Substitutions in a minibinder against a Xanthomonadaceae response regulator

The binder covers a mostly helical surface of a Xanthomonadaceae response regulator, along with neighbouring loops. Leucines, alanines and a methionine make this patch nonpolar, and charged side chains border it. All structures and binding outcomes here come from computation, not measurement.

Target sequence: MKAQLLFVDDEEALRSLMAEALADHGYEVTTAPNGREALLLLRSKRRFVIVITDFSMPEGVSGLDVIMEATRAQPEARLVVASGLSRSQLPPFPPAVTFVPKPYRLEQLVAAIEHGVPRDPHGIAPSGR

Starting binder, 63 residues: EPPLTLAEAIDAFFRAKTLFEQGRITERESRRFRRAGRRMTDPEAWRQLLAAFDRLLAEAQAQ

Computed backbone of the complex, before any changes:
Amino acid sequence: MKAQLLFVDDEEALRSLMAEALADHGYEVTTAPNGREALLLLRSKRRFVIVITDFSMPEGVSGLDVIMEATRAQPEARLVVASGLSRSQLPPFPPAVTFVPKPYRLEQLVAAIEHGVPRDPHGIAPSGR
Amino acid sequence: EPPLTLAEAIDAFFRAKTLFEQGRITERESRRFRRAGRRMTDPEAWRQLLAAFDRLLAEAQAQ
């Protein structure tokens, strides 16, 4: 049984590309096009090991709402928020949530899921040396 | 010309979105580019779209 991953993003092209890319990395990927559908999936009998969500989504259900519900309903899931907003523009998240800035490379996102987040798009050394 | 990998298509998606947000391409052009990224199995259409995209970028830089 492959690890279940929920990917939430309102951009269809990114959703499709990431679903294929993450499947190639061994995940069983479920996508949601908005926060409302994501909440339905999080509240279902489905168990996710990883939840990745965009922060800024239309129609009033944000990535924060998705993360808060995942914390409650999927307590063992690793949680990742992707956003083009700076960290100072975002509300505080629960401590275990990993933030990935947009734009990201596939390798950055995979690293955030499995180990830790590389540095931002400037590509300088990912850790403190 | 080799086809794009998924990683390259993701990079292309974000590049198109940035140019649209900067007003350097139209929303229609941005949607075409992002839609083509979903169709990785058609490398000729993808190559033609990238060439058109590069032409539009060159025109914008000549502003």
């Amino acid at each position: 049984m492959k690890a279940q991953l929920l990917f939430v993003d309102d951009e269809e092209a990114l959703r499709s590309l990431m679903a294929e890319a993450l499947a190639d990395h061994g995940y069983e990927v479920t996508t949601a096009p908005n926060g409302r559908e994501a909440l339905l999936l999080l509240r279902s009998k489905r168990r996710f090991v990883i939840v990745i969500t965009d922060f800024s989504m239309p129609e009033g259900v944000s990535g924060l709402d998705v993360i808060m519900e995942a914390t409650r309903a999927q307590p063992e899931a690793r949680l990742v928020v992707a956003s083009g907003l700076s960290r100072s523009q975002l509300p505080p998240f629960p401590p275990a949530v990993t933030f990935v800035p947009k734009p990201y490379r596939l390798e950055q996102l995979v690293a955030a899921i499995e180990h830790g987040v590389p540095r931002d798009p400037h590509g300088i050394a990912p850790s403190g040396r | 010309e080799p086809p794009l990998t998924l990683a390259e298509a993701i990079d292309a998606f974000f590049r198109a979105k940035t140019l649209f947000e900067q007003g350097r391409i139209t929303e229609r052009e941005s949607r075409r580019f992002r839609r083509a990224g979903r169709r990785m199995t058609d490398p000729e259409a993808w190559r033609q779209l990238l060439a058109a995209f590069d032409r539009l970028l060159a025109e914008a830089q000549a502003q």

Each step changes the parent, meaning the best design so far, and is compared with it.

1. Would I10L+D11Q+R38Q leave the binder worse at binding the target, or better? Worse, the prediction says. In the parent, Ile10 rests on target Leu17, Met18 and Leu106, Asp11 forms a salt bridge with target Arg105, and Arg38 meets target Ser16. The variant cannot be placed reliably, so a poorer nonpolar fit and the lost charge pair are only possible causes.

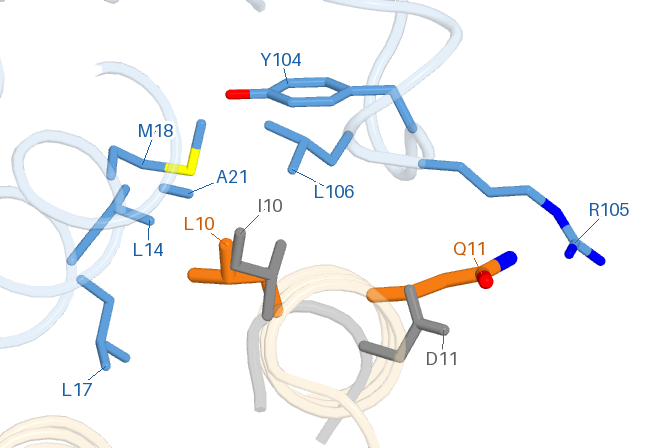
I10L and D11Q, with old side chains gray and new ones orange, near target Leu17, Met18, Arg105 and Leu106 in blue. Here and below, any dashes link polar atoms that lie close in one sampled model; the text follows the consensus of the predictions, so the two can differ.

2. What happens to affinity with A7I+D11Y+F13Y? Predicted affinity falls. Binder Ala7 lies against target Leu106, and binder Phe13 against target Glu11, Ala13 and Leu14. All three side chains grow and Asp11 loses its charge, but without a dependable model of the complex, crowding remains a guess.

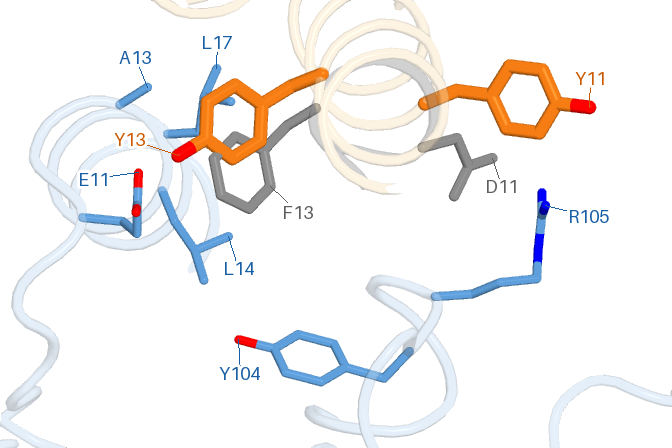
D11Y and F13Y, laid onto the parent's pose, near target Glu11, Ala13, Leu14 and Arg105.

3. Is the A52F variant a tighter or looser binder than the parent? Far tighter, as modelled, and it becomes the parent. Ala52, in the binder's third helix, has no steady contact, whereas phenylalanine reaches target Glu11 and Ala13. The ring probably buries surface that a methyl group cannot reach. Binder Gln48 and Asp42 also meet target Glu12 and Glu20, respectively. The gain comes although Asp42 now faces a like charge and binder Lys17 loses its salt bridge to target Glu11.

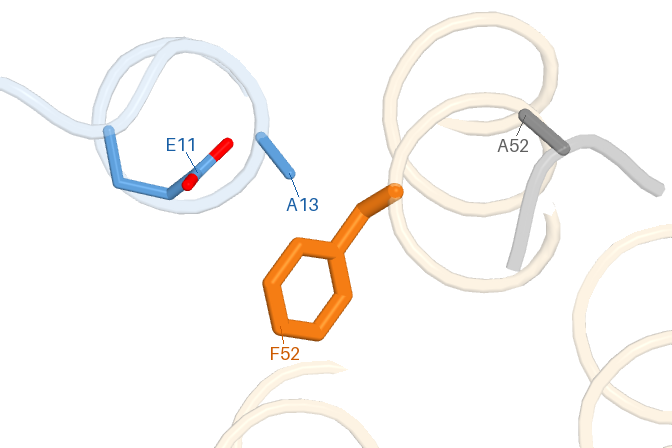
A52F beside target Glu11 and Ala13, with the old binder laid onto the new pose.

4. Where does F52G stand relative to the parent? Far behind in predicted binding. Glycine removes the ring covering target Glu11 and Ala13, and no trustworthy bound arrangement emerges. Lost packing is the likely cause, though glycine may also destabilise the helix.

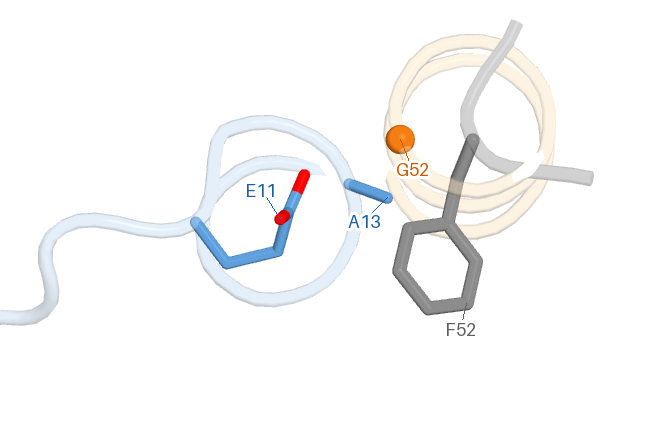
F52G, laid onto the parent's pose, beside target Glu11 and Ala13.

5. Is complex formation favoured or disfavoured by D11E+F13L+R55A? Strongly disfavoured, by computation. The substitutions lengthen the acid facing target Arg105, remove the ring on target Glu11, Ala13 and Leu14, and eliminate binder Arg55's salt bridge to target Glu11. The variant's placement is uncertain, and no single change can be blamed.

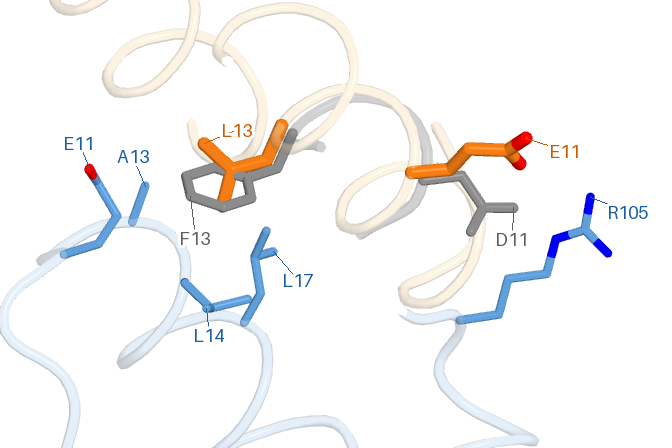
F13L and D11E near target Glu11, Ala13, Leu14 and Arg105.

6. Would F13Y+D42N+A45P tighten or loosen the grip? Neither, likely: predicted binding is about the same, and the parent stays. Binder Tyr13 keeps phenylalanine's partners, while Asn42 replaces a like-charge encounter with a hydrogen bond to target Glu20. Binder Pro45 sits against target Ser16, Leu17 and Glu20, where alanine only grazes the first two. These tidier contacts bring no evident benefit.

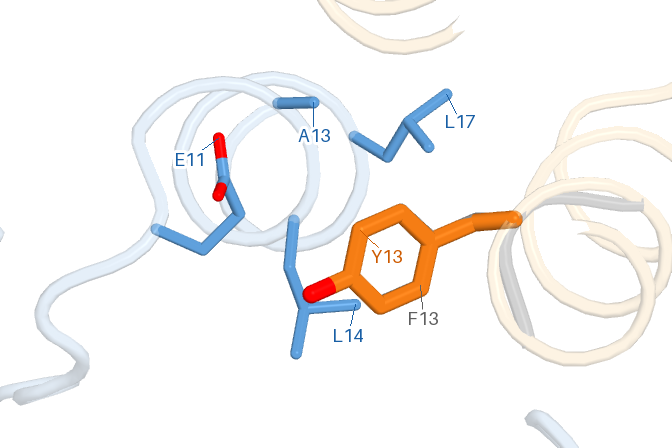
F13Y beside target Glu11, Ala13, Leu14 and Leu17.

7. With A9V+F14V+D42R, would the binder be worse at holding the target, or better? It is predicted to be worse. Binder Val9 only brushes target Leu17, which alanine sits against. Binder Val14 keeps target Leu14, Pro103 and Tyr104 but lacks phenylalanine's reach to Lys102, and binder Arg42 leaves target Glu20 despite their opposite charges. Thinner packing plausibly explains the loss.

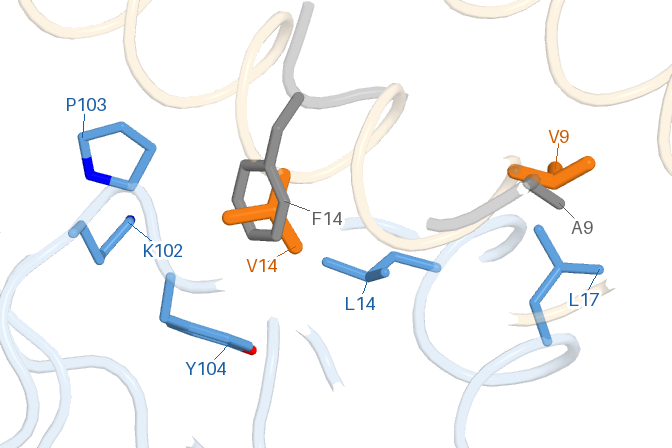
F14V and A9V near target Leu14, Leu17, Lys102, Pro103 and Tyr104.

8. What happens to affinity when I10V+I25F+W46R is introduced? Computed affinity rises sharply, and this variant becomes the parent. The shorter binder Val10 keeps target Leu17 and Met18 but gives up Leu106. Binder positions 25, in a loop, and 46, in the third helix, have no steady target contact before or after. The contacts do not explain the gain.

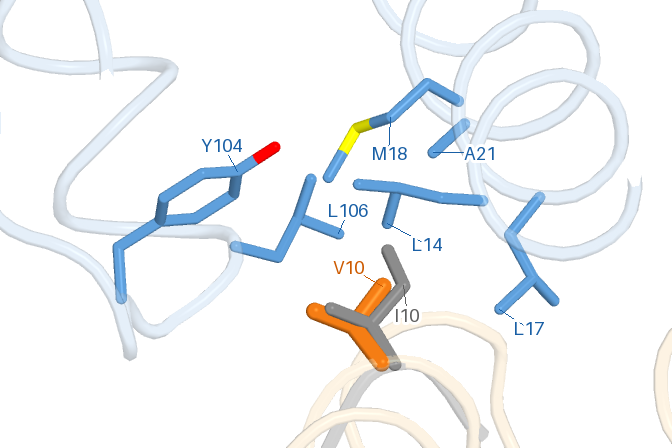
I10V near target Leu17, Met18 and Leu106.

9. Is F14Y+D42N+F52G tighter or looser than the parent? Far looser, in the prediction. Binder Tyr14 retains phenylalanine's partners and Asn42 hydrogen-bonds to target Glu20, but binder Gly52 loses target Glu11 and scarcely reaches Ala13. Binder Phe13 also slips off target Leu14. Given step 4, F52G is the likeliest cause.

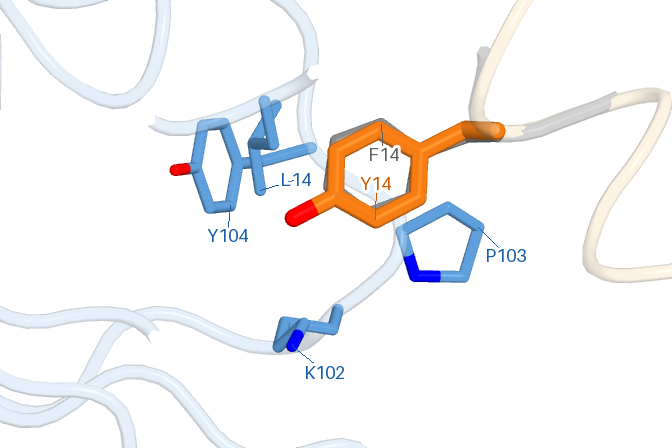
F14Y beside target Leu14, Lys102, Pro103 and Tyr104.

10. Where does P3E stand against the parent? About level in predicted binding, so it is not kept. Neither proline nor glutamate holds a target contact from this loop near the binder's N-terminus, which fits the lack of effect.

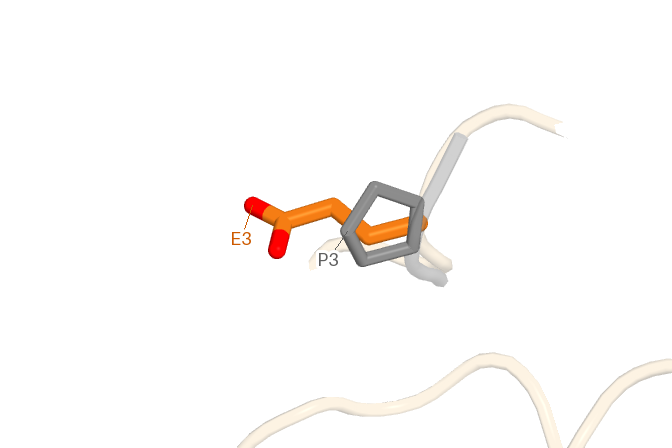
P3E, with no target residue close enough to draw.

11. Does L6A+A12L+F52I favour or disfavour the complex? It is predicted to disfavour it strongly. Binder Ala6 still meets target Glu20 and Ala21, binder Ile52 still meets target Glu11 and Ala13, and binder position 12 stays off the interface. However, binder Asp11 loses its salt bridge to target Arg105. The smaller side chains at 6 and 52 may bury less of the same partners.

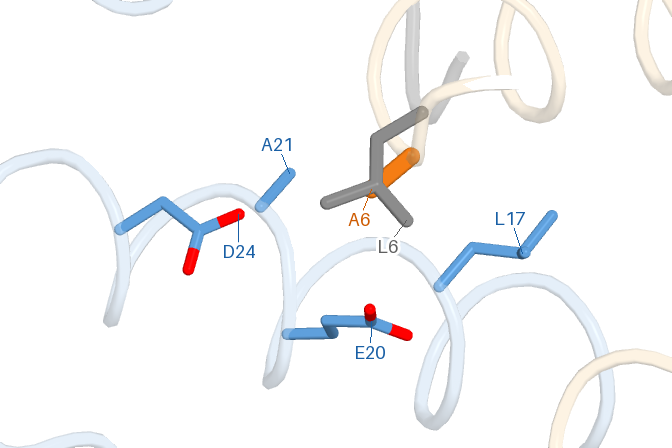
L6A near target Leu17, Glu20, Ala21 and Asp24.

12. Would F13Y+D42E+A45P tighten or loosen the grip? Tighten it, as modelled, and all three substitutions carry forward. Binder Pro45 extends alanine's contact with target Ser16 to Leu17 and Glu20. Binder Tyr13 keeps the same partners, and Glu42 lies against target Glu20, though near the like charge of Asp24. Binder Val10 loses target Met18. Proline's packing may help, but the similar step 6 is neutral, so the gain may depend on Glu42 or the changed parent.

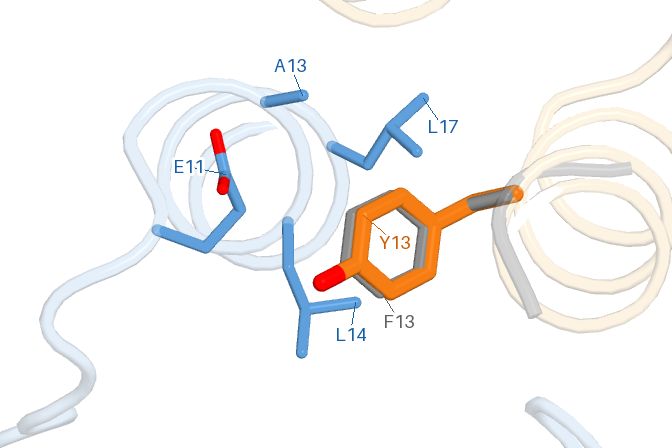
F13Y near target Glu11, Ala13, Leu14 and Leu17.

13. Would V10I+Q48E+F52Y leave the binder worse at binding the target, or better? Neither, by prediction, and the parent stays. Binder Ile10 regains target Met18 and Leu106, and Tyr52 covers target Glu11 and Ala13 as phenylalanine does. Binder Glu48 keeps glutamine's packing but puts a negative charge beside target Glu12. The effects may be small or may cancel.

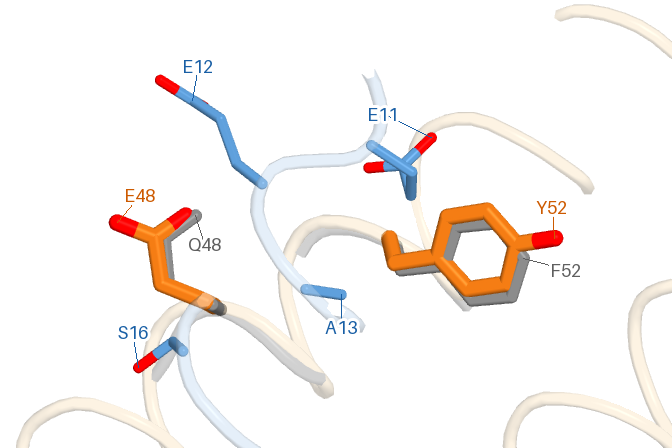
Q48E and F52Y near target Glu11, Glu12, Ala13 and Ser16.

14. What does F14I+Q48D+L49M do to affinity? Predicted affinity falls steeply. Binder Ile14 loses target Lys102, binder Asp48 abandons target Glu12, Ala13 and Ser16, and binder Met49 loses leucine's faint touch on target Ala13 and Leu17. The whole binder shifts, and new hydrogen bonds to target Glu11 and the Leu106 backbone apparently cannot offset the lost packing.

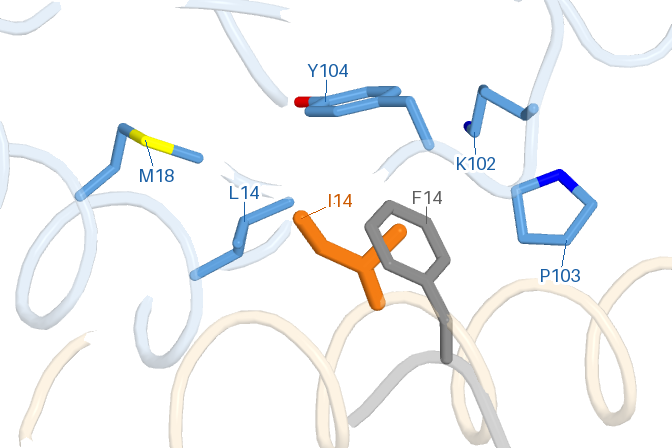
F14I near target Leu14, Lys102, Pro103 and Tyr104.

15. Is Y13F+F25Y+E42N tighter or looser than the parent? Neither; expected affinity roughly matches, and the parent stays. Binder Phe13 covers target Glu11, Ala13 and Leu14 without tyrosine's hydroxyl, and position 25 remains out of contact. Binder Asn42 trades packing on target Glu20 for a hydrogen bond, apparently an even exchange.

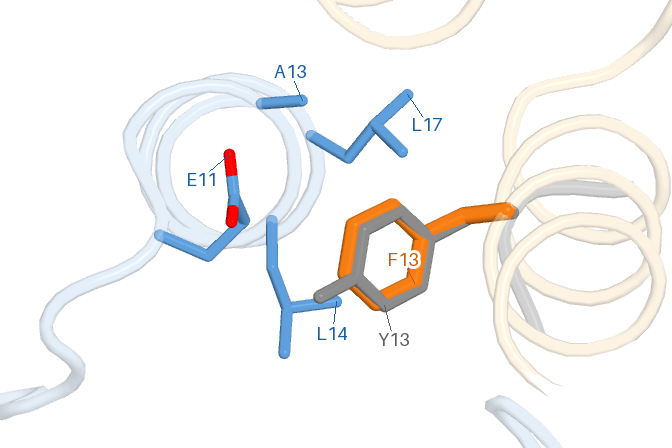
Y13F beside target Glu11, Ala13, Leu14 and Leu17.

16. Where does D11E stand relative to the parent? About level in computed binding, and it is not kept. The longer acid loses the salt bridge to target Arg105 and approaches the like charge of target Glu107. That bridge seems dispensable here, hinting that the loss in step 5 owes more to F13L or R55A.

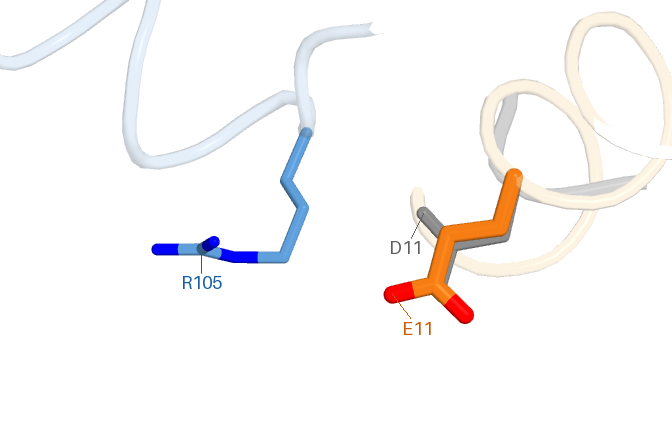
D11E near target Arg105.

The best design is the step 12 variant. It carries I10V+F13Y+I25F+D42E+A45P+W46R+A52F and is predicted to bind far better than the start.

Final binder: EPPLTLAEAVDAYFRAKTLFEQGRFTERESRRFRRAGRRMTEPEPRRQLLAFFDRLLAEAQAQ

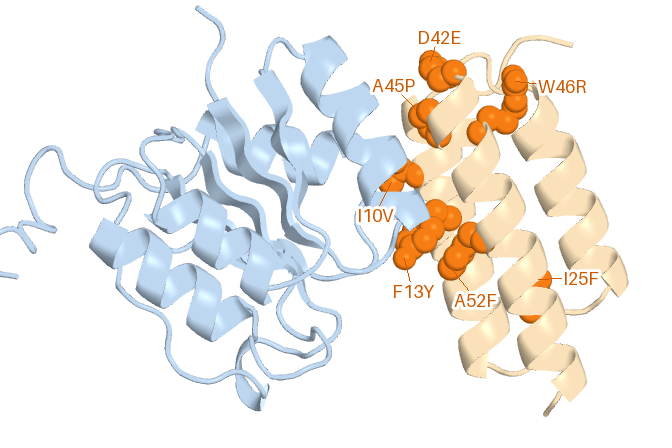
The final complex, with the target pale blue, the binder pale orange and side chains that differ from the start as orange spheres.

The predictions most clearly favour an aromatic ring at binder position 52, over target Glu11 and Ala13. They also favour phenylalanine or tyrosine at binder 13, and phenylalanine at binder 14 against target Leu14 and the Lys102 to Tyr104 loop, although those positions change only alongside others.

Around these rings, the favoured binders place Ala9 and valine or isoleucine at 10 on target Leu17, Leu6 on target Glu20 and Ala21, Pro45 and Gln48 along the target helix, and Arg55 opposite target Glu11. Binder position 42 accepts an acid or asparagine, and position 11 either acid. I25F and W46R accompany a large predicted gain with no steady contact of their own.

The predictions argue against glycine or alanine at binder 52 and, less certainly, against aliphatic replacements for any of the three interface rings or a shorter side chain at 48. Overall, they favour keeping nonpolar surface covered over adding hydrogen bonds.